# A minibinder for a Thermoprotei endonuclease

The target is an endonuclease from Thermoprotei. Its site combines a helix rich in positive charge with loops carrying lysines and aromatic residues.

Target sequence: MEEIPRDKGTYILIIKCPKNVSFKVGSLGTIMLKNWDFYVYVGSAFNKGGLASRVIRHLKYHDKKTFWHIDYVLNANTGCRVVTVIIIPRRKVEHVIAKYFSTMFKYVPKFGSTDCKCPSHFFVMEHIGLEEVMKNINKVLTSLKLSFKVLKCSEV

Starting binder, 93 residues: MTERERYIERFEAQLEIADVAWDEMDEAGASQDDLVLVDDLIDVAKAYLAILNGGGPSDMVPDNAESLEAFLDEIAAKAPDYIERAKERIAAQ

Here is the predicted structure of the unmutated complex.
């Protein structure tokens, strides 16, 4: 288990759901997630506590309010969990990554994309395993010449 | 000055206090859970303030928009001593 740095930066969450779920996310309407897919969320942490604070919040599935779109996915009701975190310290590139991903992957329209022109920040990795998801992400980050670190999820 | 503008000014002042209180908590070695909670509440409150100023992110869930005062009350509940320290630190500037 590796410590998450307090640096500001960009992060990517790889998410798996233990069952098929359907739920409403504010004005986005009803979202359906399948237990055989992986999901990928791109975000940034330019808050007081940086990457550490933001990522730790996303890994807390109980006793938090649902303010952000991603909070509806990562909670006790859905059972969806982060399985891998990718951090890109000291770079504000969430928009760039999300734009690139939107040319490659299916996505949930307008999810998390309020302060950029990207169609979404939440992507669907249909019927592929974690190793292939990681290969696809690695290709994108390498082509963008971004240094990154892969953090495996903390123990439950 | 409009009611909206007066509300925004009060909120900005309270956010400055909360921002400094987070720094006081961190310097004093407050728990990671408390630091994360207060950081999140500040970030959410800043997002609501941006909306009030005619901008702001739409990745918040609008139907979950509670009273803006409630966010600062939650910070005060988690960091009561640090709120007072923050006020003193700001006044000394």
């Amino acid at each position: 288990m590796e410590e998450i740095p307090r640096d500001k930066g960009t992060y990517i969450l790889i998410i798996k759901c233990p069952k098929n779920v359907s739920f409403k996310v504010g004005s986005l309407g009803t979202i359906m997630l399948k237990n055989w897919d992986f999901y990928v969320y791109v975000g940034s942490a330019f808050n007081k506590g940086g990457l550490a604070s933001r990522v730790i919040r996303h890994l807390k599935y109980h006793d938090k309010k649902t303010f952000w779109h991603i909070d509806y996915v990562l909670n006790a009701n859905t059972g969806c969990r982060v399985v891998t975190v990718i951090i890109i310290p000291r770079r504000k590139v969430e928009h760039v990554i999300a734009k690139y991903f939107s040319t490659m992957f299916k996505y949930v329209p307008k999810f998390g994309s309020t302060d950029c022109k990207c169609p979404s920040h939440f992507f669907v990795m249909e019927h592929i395993g974690l190793e292939e998801v990681m290969k696809n992400i690695n290709k994108v980050l390498t082509s963008l010449k971004l240094s990154f670190k892969v953090l495996k999820c903390s123990e439950v | 000055m409009t009611e909206r503008e007066r509300y925004i000014e009060r909120f900005e002042a309270q956010l400055e206090i909360a921002d400094v209180a987070w720094d006081e908590m961190d310097e004093a070695g407050a728990s990671q859970d408390d630091l994360v909670l207060v950081d999140d509440l500040i970030d959410v409150a800043k997002a609501y303030l941006a909306i009030l100023n005619g901008g702001g992110p739409s990745d918040m869930v609008p139907d979950n928009a509670e009273s803006l005062e409630a966010f600062l009350d939650e910070i005060a509940a988690k960091a009561p001593d640090y709120i007072e320290r923050a006020k003193e630190r700001i006044a000394a500037q």

All structures and binding outcomes here are computed, and none has been tested in the laboratory. Every mutation is in the binder, and each mutant is built on and compared with the running best.

## The long loop and its flanking helices

Problem: Binder A65, in the loop, has no lasting target contact. Does A to G at position 65 strengthen binding?

Solution: No, predicted binding stays about the same, and the starting design remains the running best. Glycine makes no lasting contact either, which may be why.

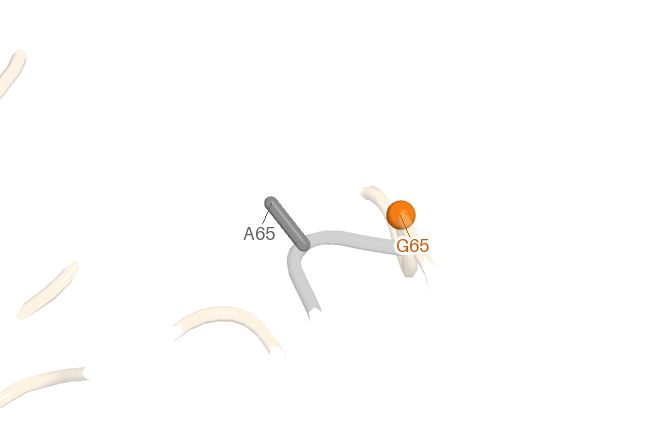
A to G at position 65, with the old side chain gray, the new orange, and no target residue (blue in close-ups) near enough to draw. The close-ups each come from a single predicted structure, whose polar contacts are dashed; the text follows the consensus of the predictions, so the two can differ.

Problem: Binder L68, in helix 3, also lacks a regular target partner. Is L to I at position 68, with A to G at position 65, an upgrade?

Solution: No, it is predicted to be more of a sidegrade and is not kept. Neither replacement engages the target.

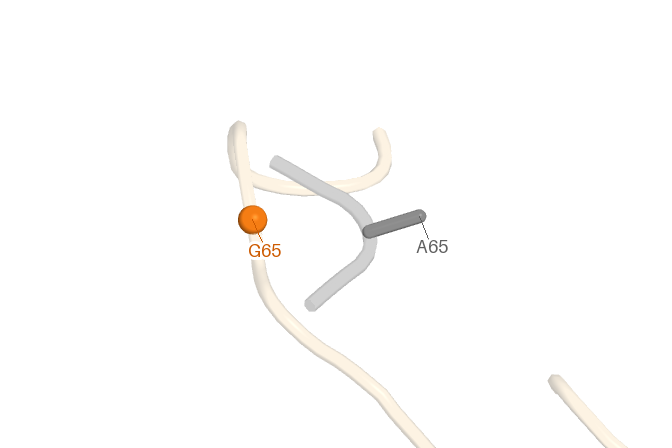
A to G at position 65, with the old binder overlaid on the new pose and no target residue nearby.

Problem: Binder D59 rests against target W68 and G112 and shares a backbone hydrogen bond with target H69. Is binding lower or higher after D to E at position 59?

Solution: Neither; modeled binding is essentially the same, so aspartate stays. Glutamate keeps those contacts and hydrogen-bonds to target Y41, but its closeness to the acidic target E94 may cancel any benefit.

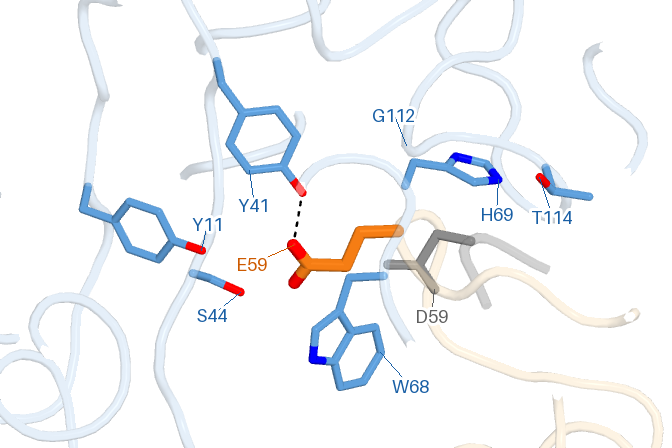
D to E at position 59, with target Y41, W68, H69 and G112.

Problem: Binder A45, in helix 2, makes no sustained target contact. What happens to binding with A to L at position 45?

Solution: It is predicted to go up, making this the running best. Leucine has no target partner either, but binder I42, D43 and M60 now meet target K48, W68 and F67, respectively. The larger side chain may help settle its neighbors into place.

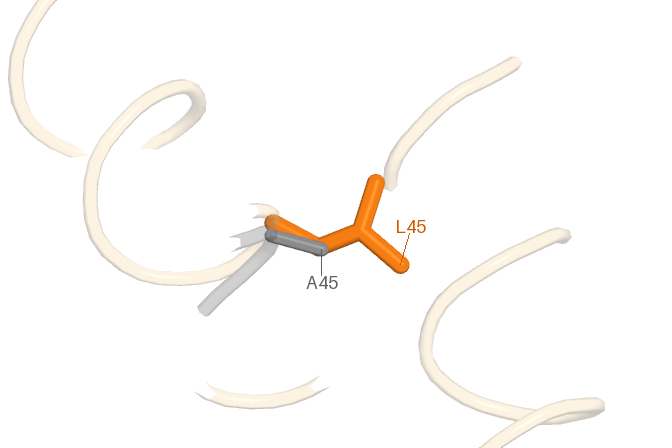
A to L at position 45, with no target residue in range.

Problem: Binder P57 only grazes target T114. Does P to L at position 57 strengthen binding?

Solution: No, predicted binding gets much weaker, and proline stays. Leucine brushes target T114 and D115, while binder F71 leaves target K65. These contacts hardly explain the drop; proline's rigidity may support the loop.

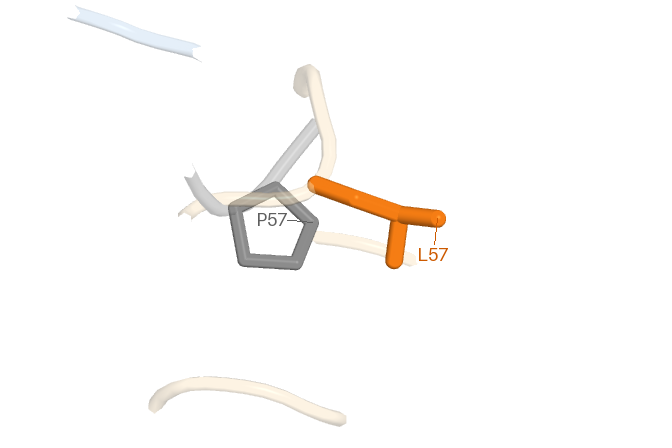
P to L at position 57, with no target residue close enough to show.

Problem: Binder I42 lies against target K48, while binder G56 has no regular partner. Is I to L at position 42, with G to T at position 56, an upgrade?

Solution: No, it is a predicted downgrade and is dropped. Leucine still meets target K48, and threonine skims target D115. The contacts offer no clear cause.

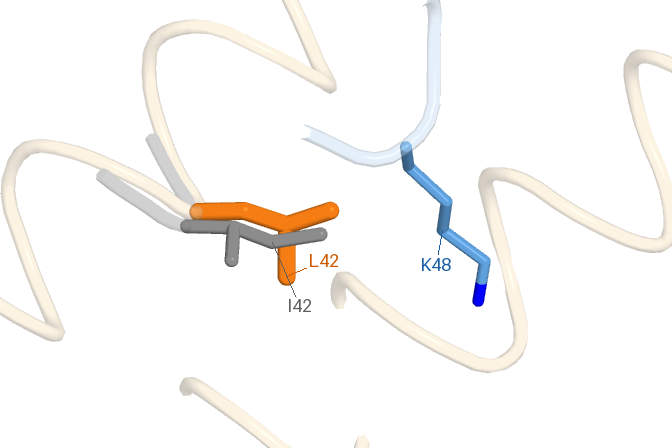
I to L at position 42, beside target K48.

## The loop beside target F67 and Y72

Problem: Binder V61 shares a backbone hydrogen bond with target F67 and leans on target Y72. Is binding lower or higher after V to D at position 61?

Solution: Neither; computed binding is essentially unchanged, and valine stays. Aspartate touches target G26, hydrogen-bonds to target Y72 and preserves the backbone bond, which may be why it is tolerated.

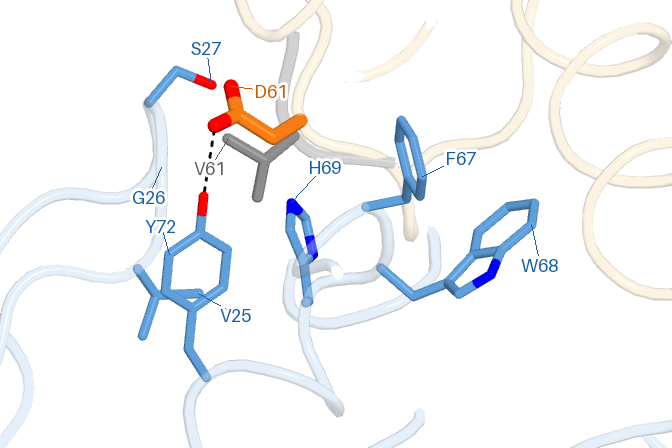
V to D at position 61, with target G26, F67 and Y72.

Problem: Binder V61 bonds to target F67, binder S67 and A70 graze target K65, and binder E74 forms a salt bridge with that lysine. What happens with V to P at position 61, S to P at position 67, A to Q at position 70 and E to Q at position 74?

Solution: Binding is expected to go down, so none is kept. Binder P61 touches target H69 but cannot donate a backbone hydrogen bond, and neutral binder Q74 loses the salt bridge. Either loss could contribute.

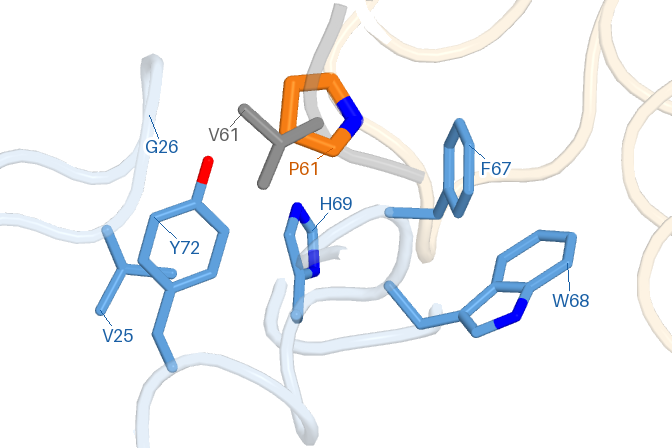
V to P at position 61, with target F67, H69 and Y72.

Problem: Binder S58 lightly touches target H69 and the loop around target G112, while binder V61 contacts target F67 and Y72. Does S to F at position 58, with V to G at position 61, strengthen binding?

Solution: No, modeled binding gets far weaker, and the pair is discarded. Neither replacement holds a target contact, and binder D59 lets go of target W68 and H69. Together the mutations may dislodge the loop.

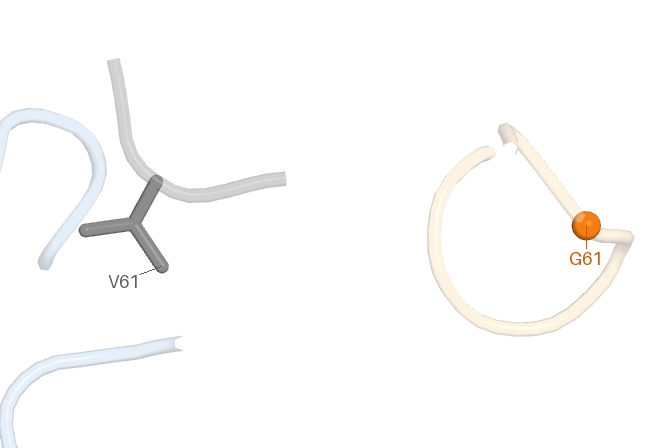
V to G at position 61, with the old binder overlaid on the new pose and no target residue nearby.

## The helices facing target K48

Problem: Binder D19 forms a salt bridge with target K48; binder L35, A65 and A79 have no lasting contacts. Is combining D to S at position 19, L to E at position 35, A to G at position 65 and A to L at position 79 an upgrade?

Solution: Yes, a predicted upgrade, and all four enter the running best. Serine only brushes target K48, and binder G65 and L79 remain unengaged, but binder E35 forms a salt bridge with target R6. That pairing may help, though no mutation can be credited alone.

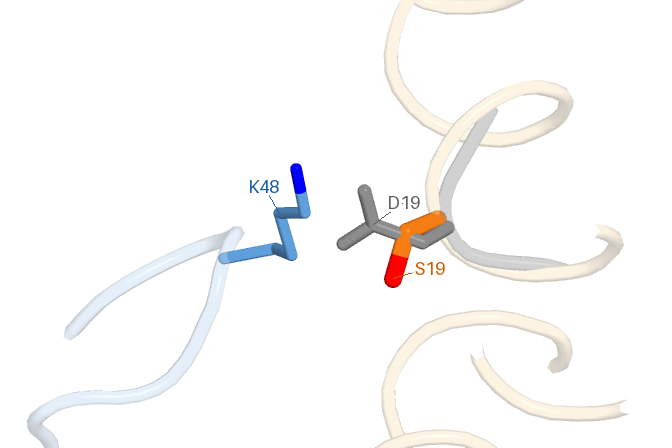
D to S at position 19, beside target K48.

Problem: Binder S19 grazes target K48, while binder D39 hydrogen-bonds to target N47, S53 and the backbone of K48 and G49. Is binding lower or higher after S to E at position 19 and D to Y at position 39?

Solution: Much lower in the prediction, so neither is kept. Glutamate rests on target K48, tyrosine meets target S53 and R54, and the binder shifts. The bulky ring probably cannot replace aspartate's compact hydrogen-bond network, though its effect is not isolated.

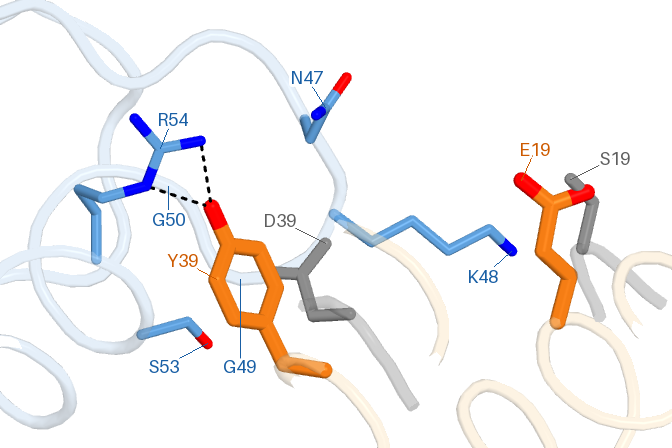
D to Y at position 39 and S to E at position 19, with target N47, K48, G49, S53 and R54.

## The loop near target S27 and T66

Problem: Binder D63 hydrogen-bonds to target S27 and H69 and, through its backbone, to target F67 and Y72. What happens with D to H at position 63?

Solution: Binding is predicted to go down, and aspartate stays. The binder shifts, with histidine lying against target K65 and F67. That packing seems a poor substitute for the lost hydrogen bonds.

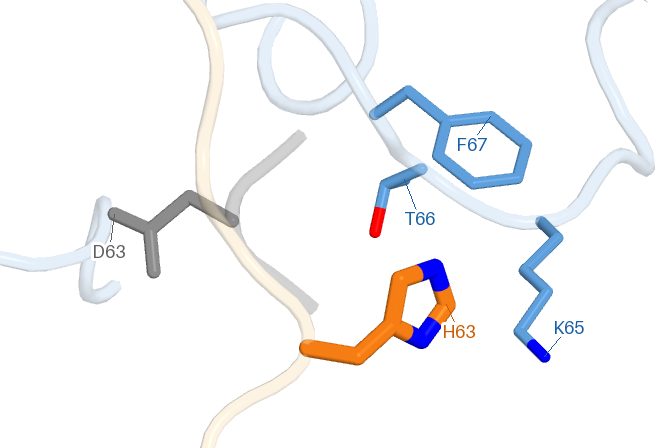
D to H at position 63, with the old binder overlaid on the new pose beside target K65, T66 and F67.

Problem: Binder N64 hydrogen-bonds to the backbone of target T66, and binder F71 sits against target F67. Does N to P at position 64, with F to M at position 71, strengthen binding?

Solution: No, computed binding gets far weaker, and both are dropped. Methionine still meets target F67, but proline only skims target S27, and binder D63 loses hydrogen bonds to target S27 and H69. Proline may distort the loop, although methionine could also contribute.

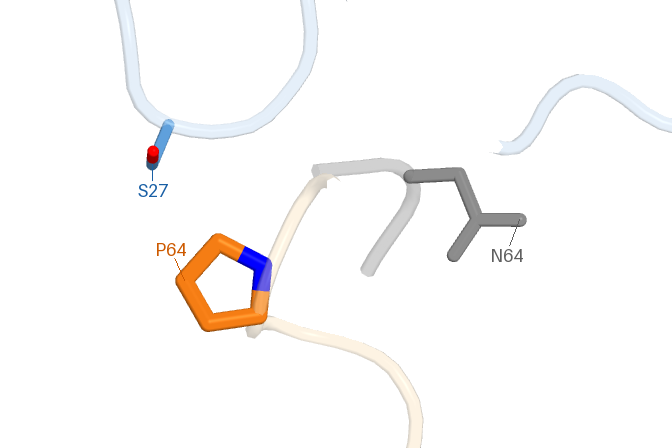
N to P at position 64, with the old binder overlaid on the new pose beside target S27.

## Helix 2 and the adjoining loop

Problem: Binder E35 and D40 form salt bridges with target R6 and R57, respectively. Is E to K at position 35, with D to E at position 40, an upgrade?

Solution: Yes, a modeled upgrade that becomes the running best. Binder E40 keeps its bridge and, along with binder L41, now reaches target F67. This packing may outweigh the repulsion between binder K35 and target R6, but the mutations are not tested separately.

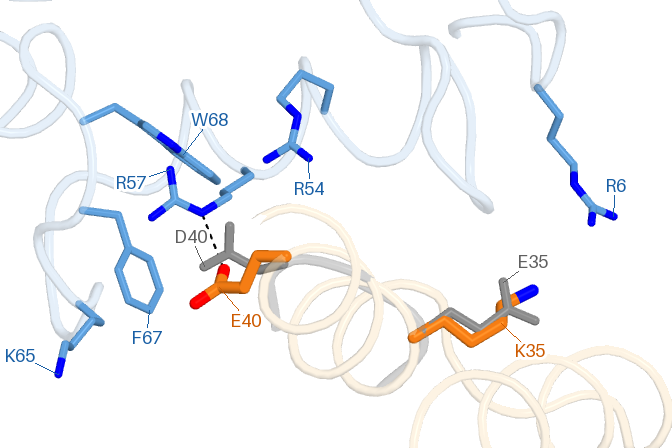
D to E at position 40 and E to K at position 35, with target R6, R57 and F67.

Problem: Binder V61 now only grazes target W68, while binder D63 bonds to target S27, F67, H69 and Y72. Is binding lower or higher after V to I at position 61 and D to E at position 63?

Solution: Predicted binding is far lower, and neither is kept. Isoleucine takes over the backbone bond to target F67 and meets target V25, H69 and Y72, while glutamate merely brushes target G26. This suggests that negative charge alone cannot preserve aspartate's network.

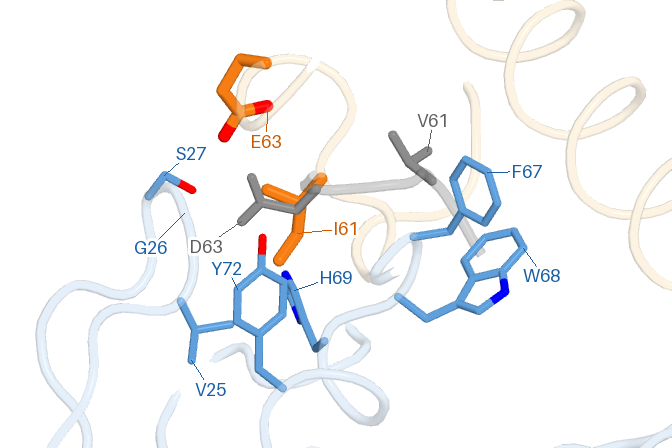
D to E at position 63 and V to I at position 61, with the old binder overlaid on the new pose beside target G26, F67, H69 and Y72.

Problem: Binder V36 nestles against target S53 and R57, and binder N64 bonds to target T66. What happens with V to F at position 36 and N to F at position 64?

Solution: Binding is expected to fall sharply, so the running best stands. Binder F36 meets target S53 and I56, binder F64 finds no lasting partner, and the binder shifts. Crowding or the lost hydrogen bond could be responsible.

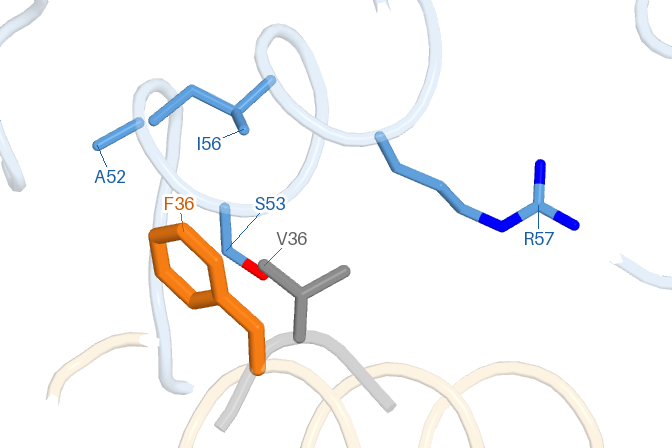
V to F at position 36, with target A52, S53, I56 and R57.

Problem: Binder Q32 lies against target I56. Does Q to T at position 32 strengthen binding?

Solution: No, predicted binding stays about the same, and glutamine remains. Threonine touches target A52, S53 and I56, but binder V36 leaves target S53, perhaps an even trade.

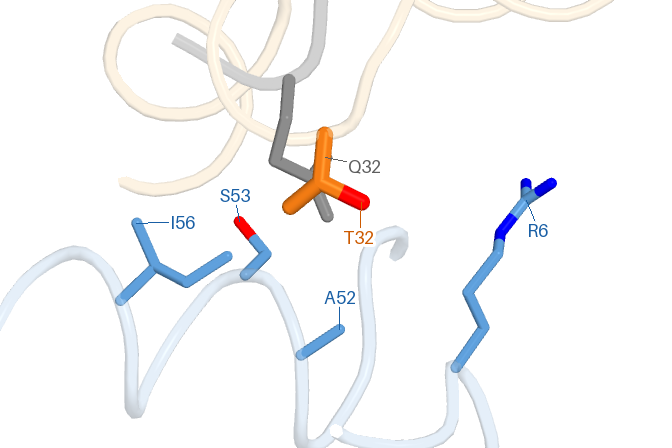
Q to T at position 32, with target R6, A52, S53 and I56.

## The whole interface

The overall best carries D to S at position 19, L to K at position 35, D to E at position 40, A to L at position 45, A to G at position 65 and A to L at position 79. It is predicted to bind far better than the start, with a confidently modeled interface.

Final sequence: MTERERYIERFEAQLEIASVAWDEMDEAGASQDDKVLVDELIDVLKAYLAILNGGGPSDMVPDNGESLEAFLDEIAAKLPDYIERAKERIAAQ

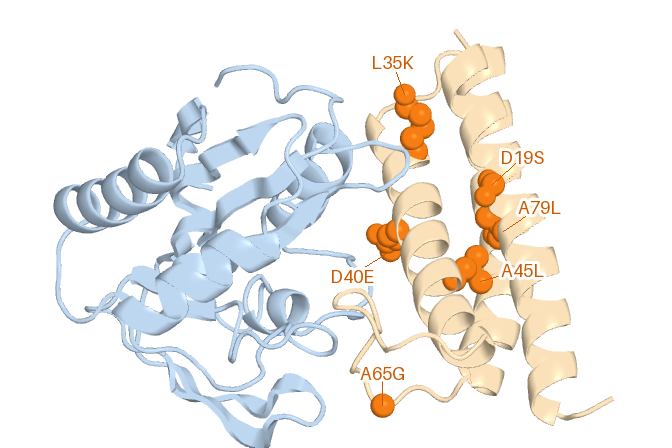
The final complex, with the target pale blue, the binder pale orange and side chains that differ from the start as orange spheres.

The predictions favor an acidic binder face, with D23, D26, D33, E40 and D43 meeting target K48, R6, K60, R57 and R54, respectively, and binder E66 and E74 meeting target K65. They also favor nonpolar binder residues (L41, V44, M60 and F71) around target F67 and W68, apparently supported by leucine at binder position 45.

Short aspartates at binder positions 39 and 63 carry the modeled hydrogen-bond networks, with proline preferred at 57 and asparagine at 64. Mutants that replace these, or bring bulky rings to binder positions 36 or 58, are predicted to fare poorly and are best avoided, though most of those mutations appear only in combination.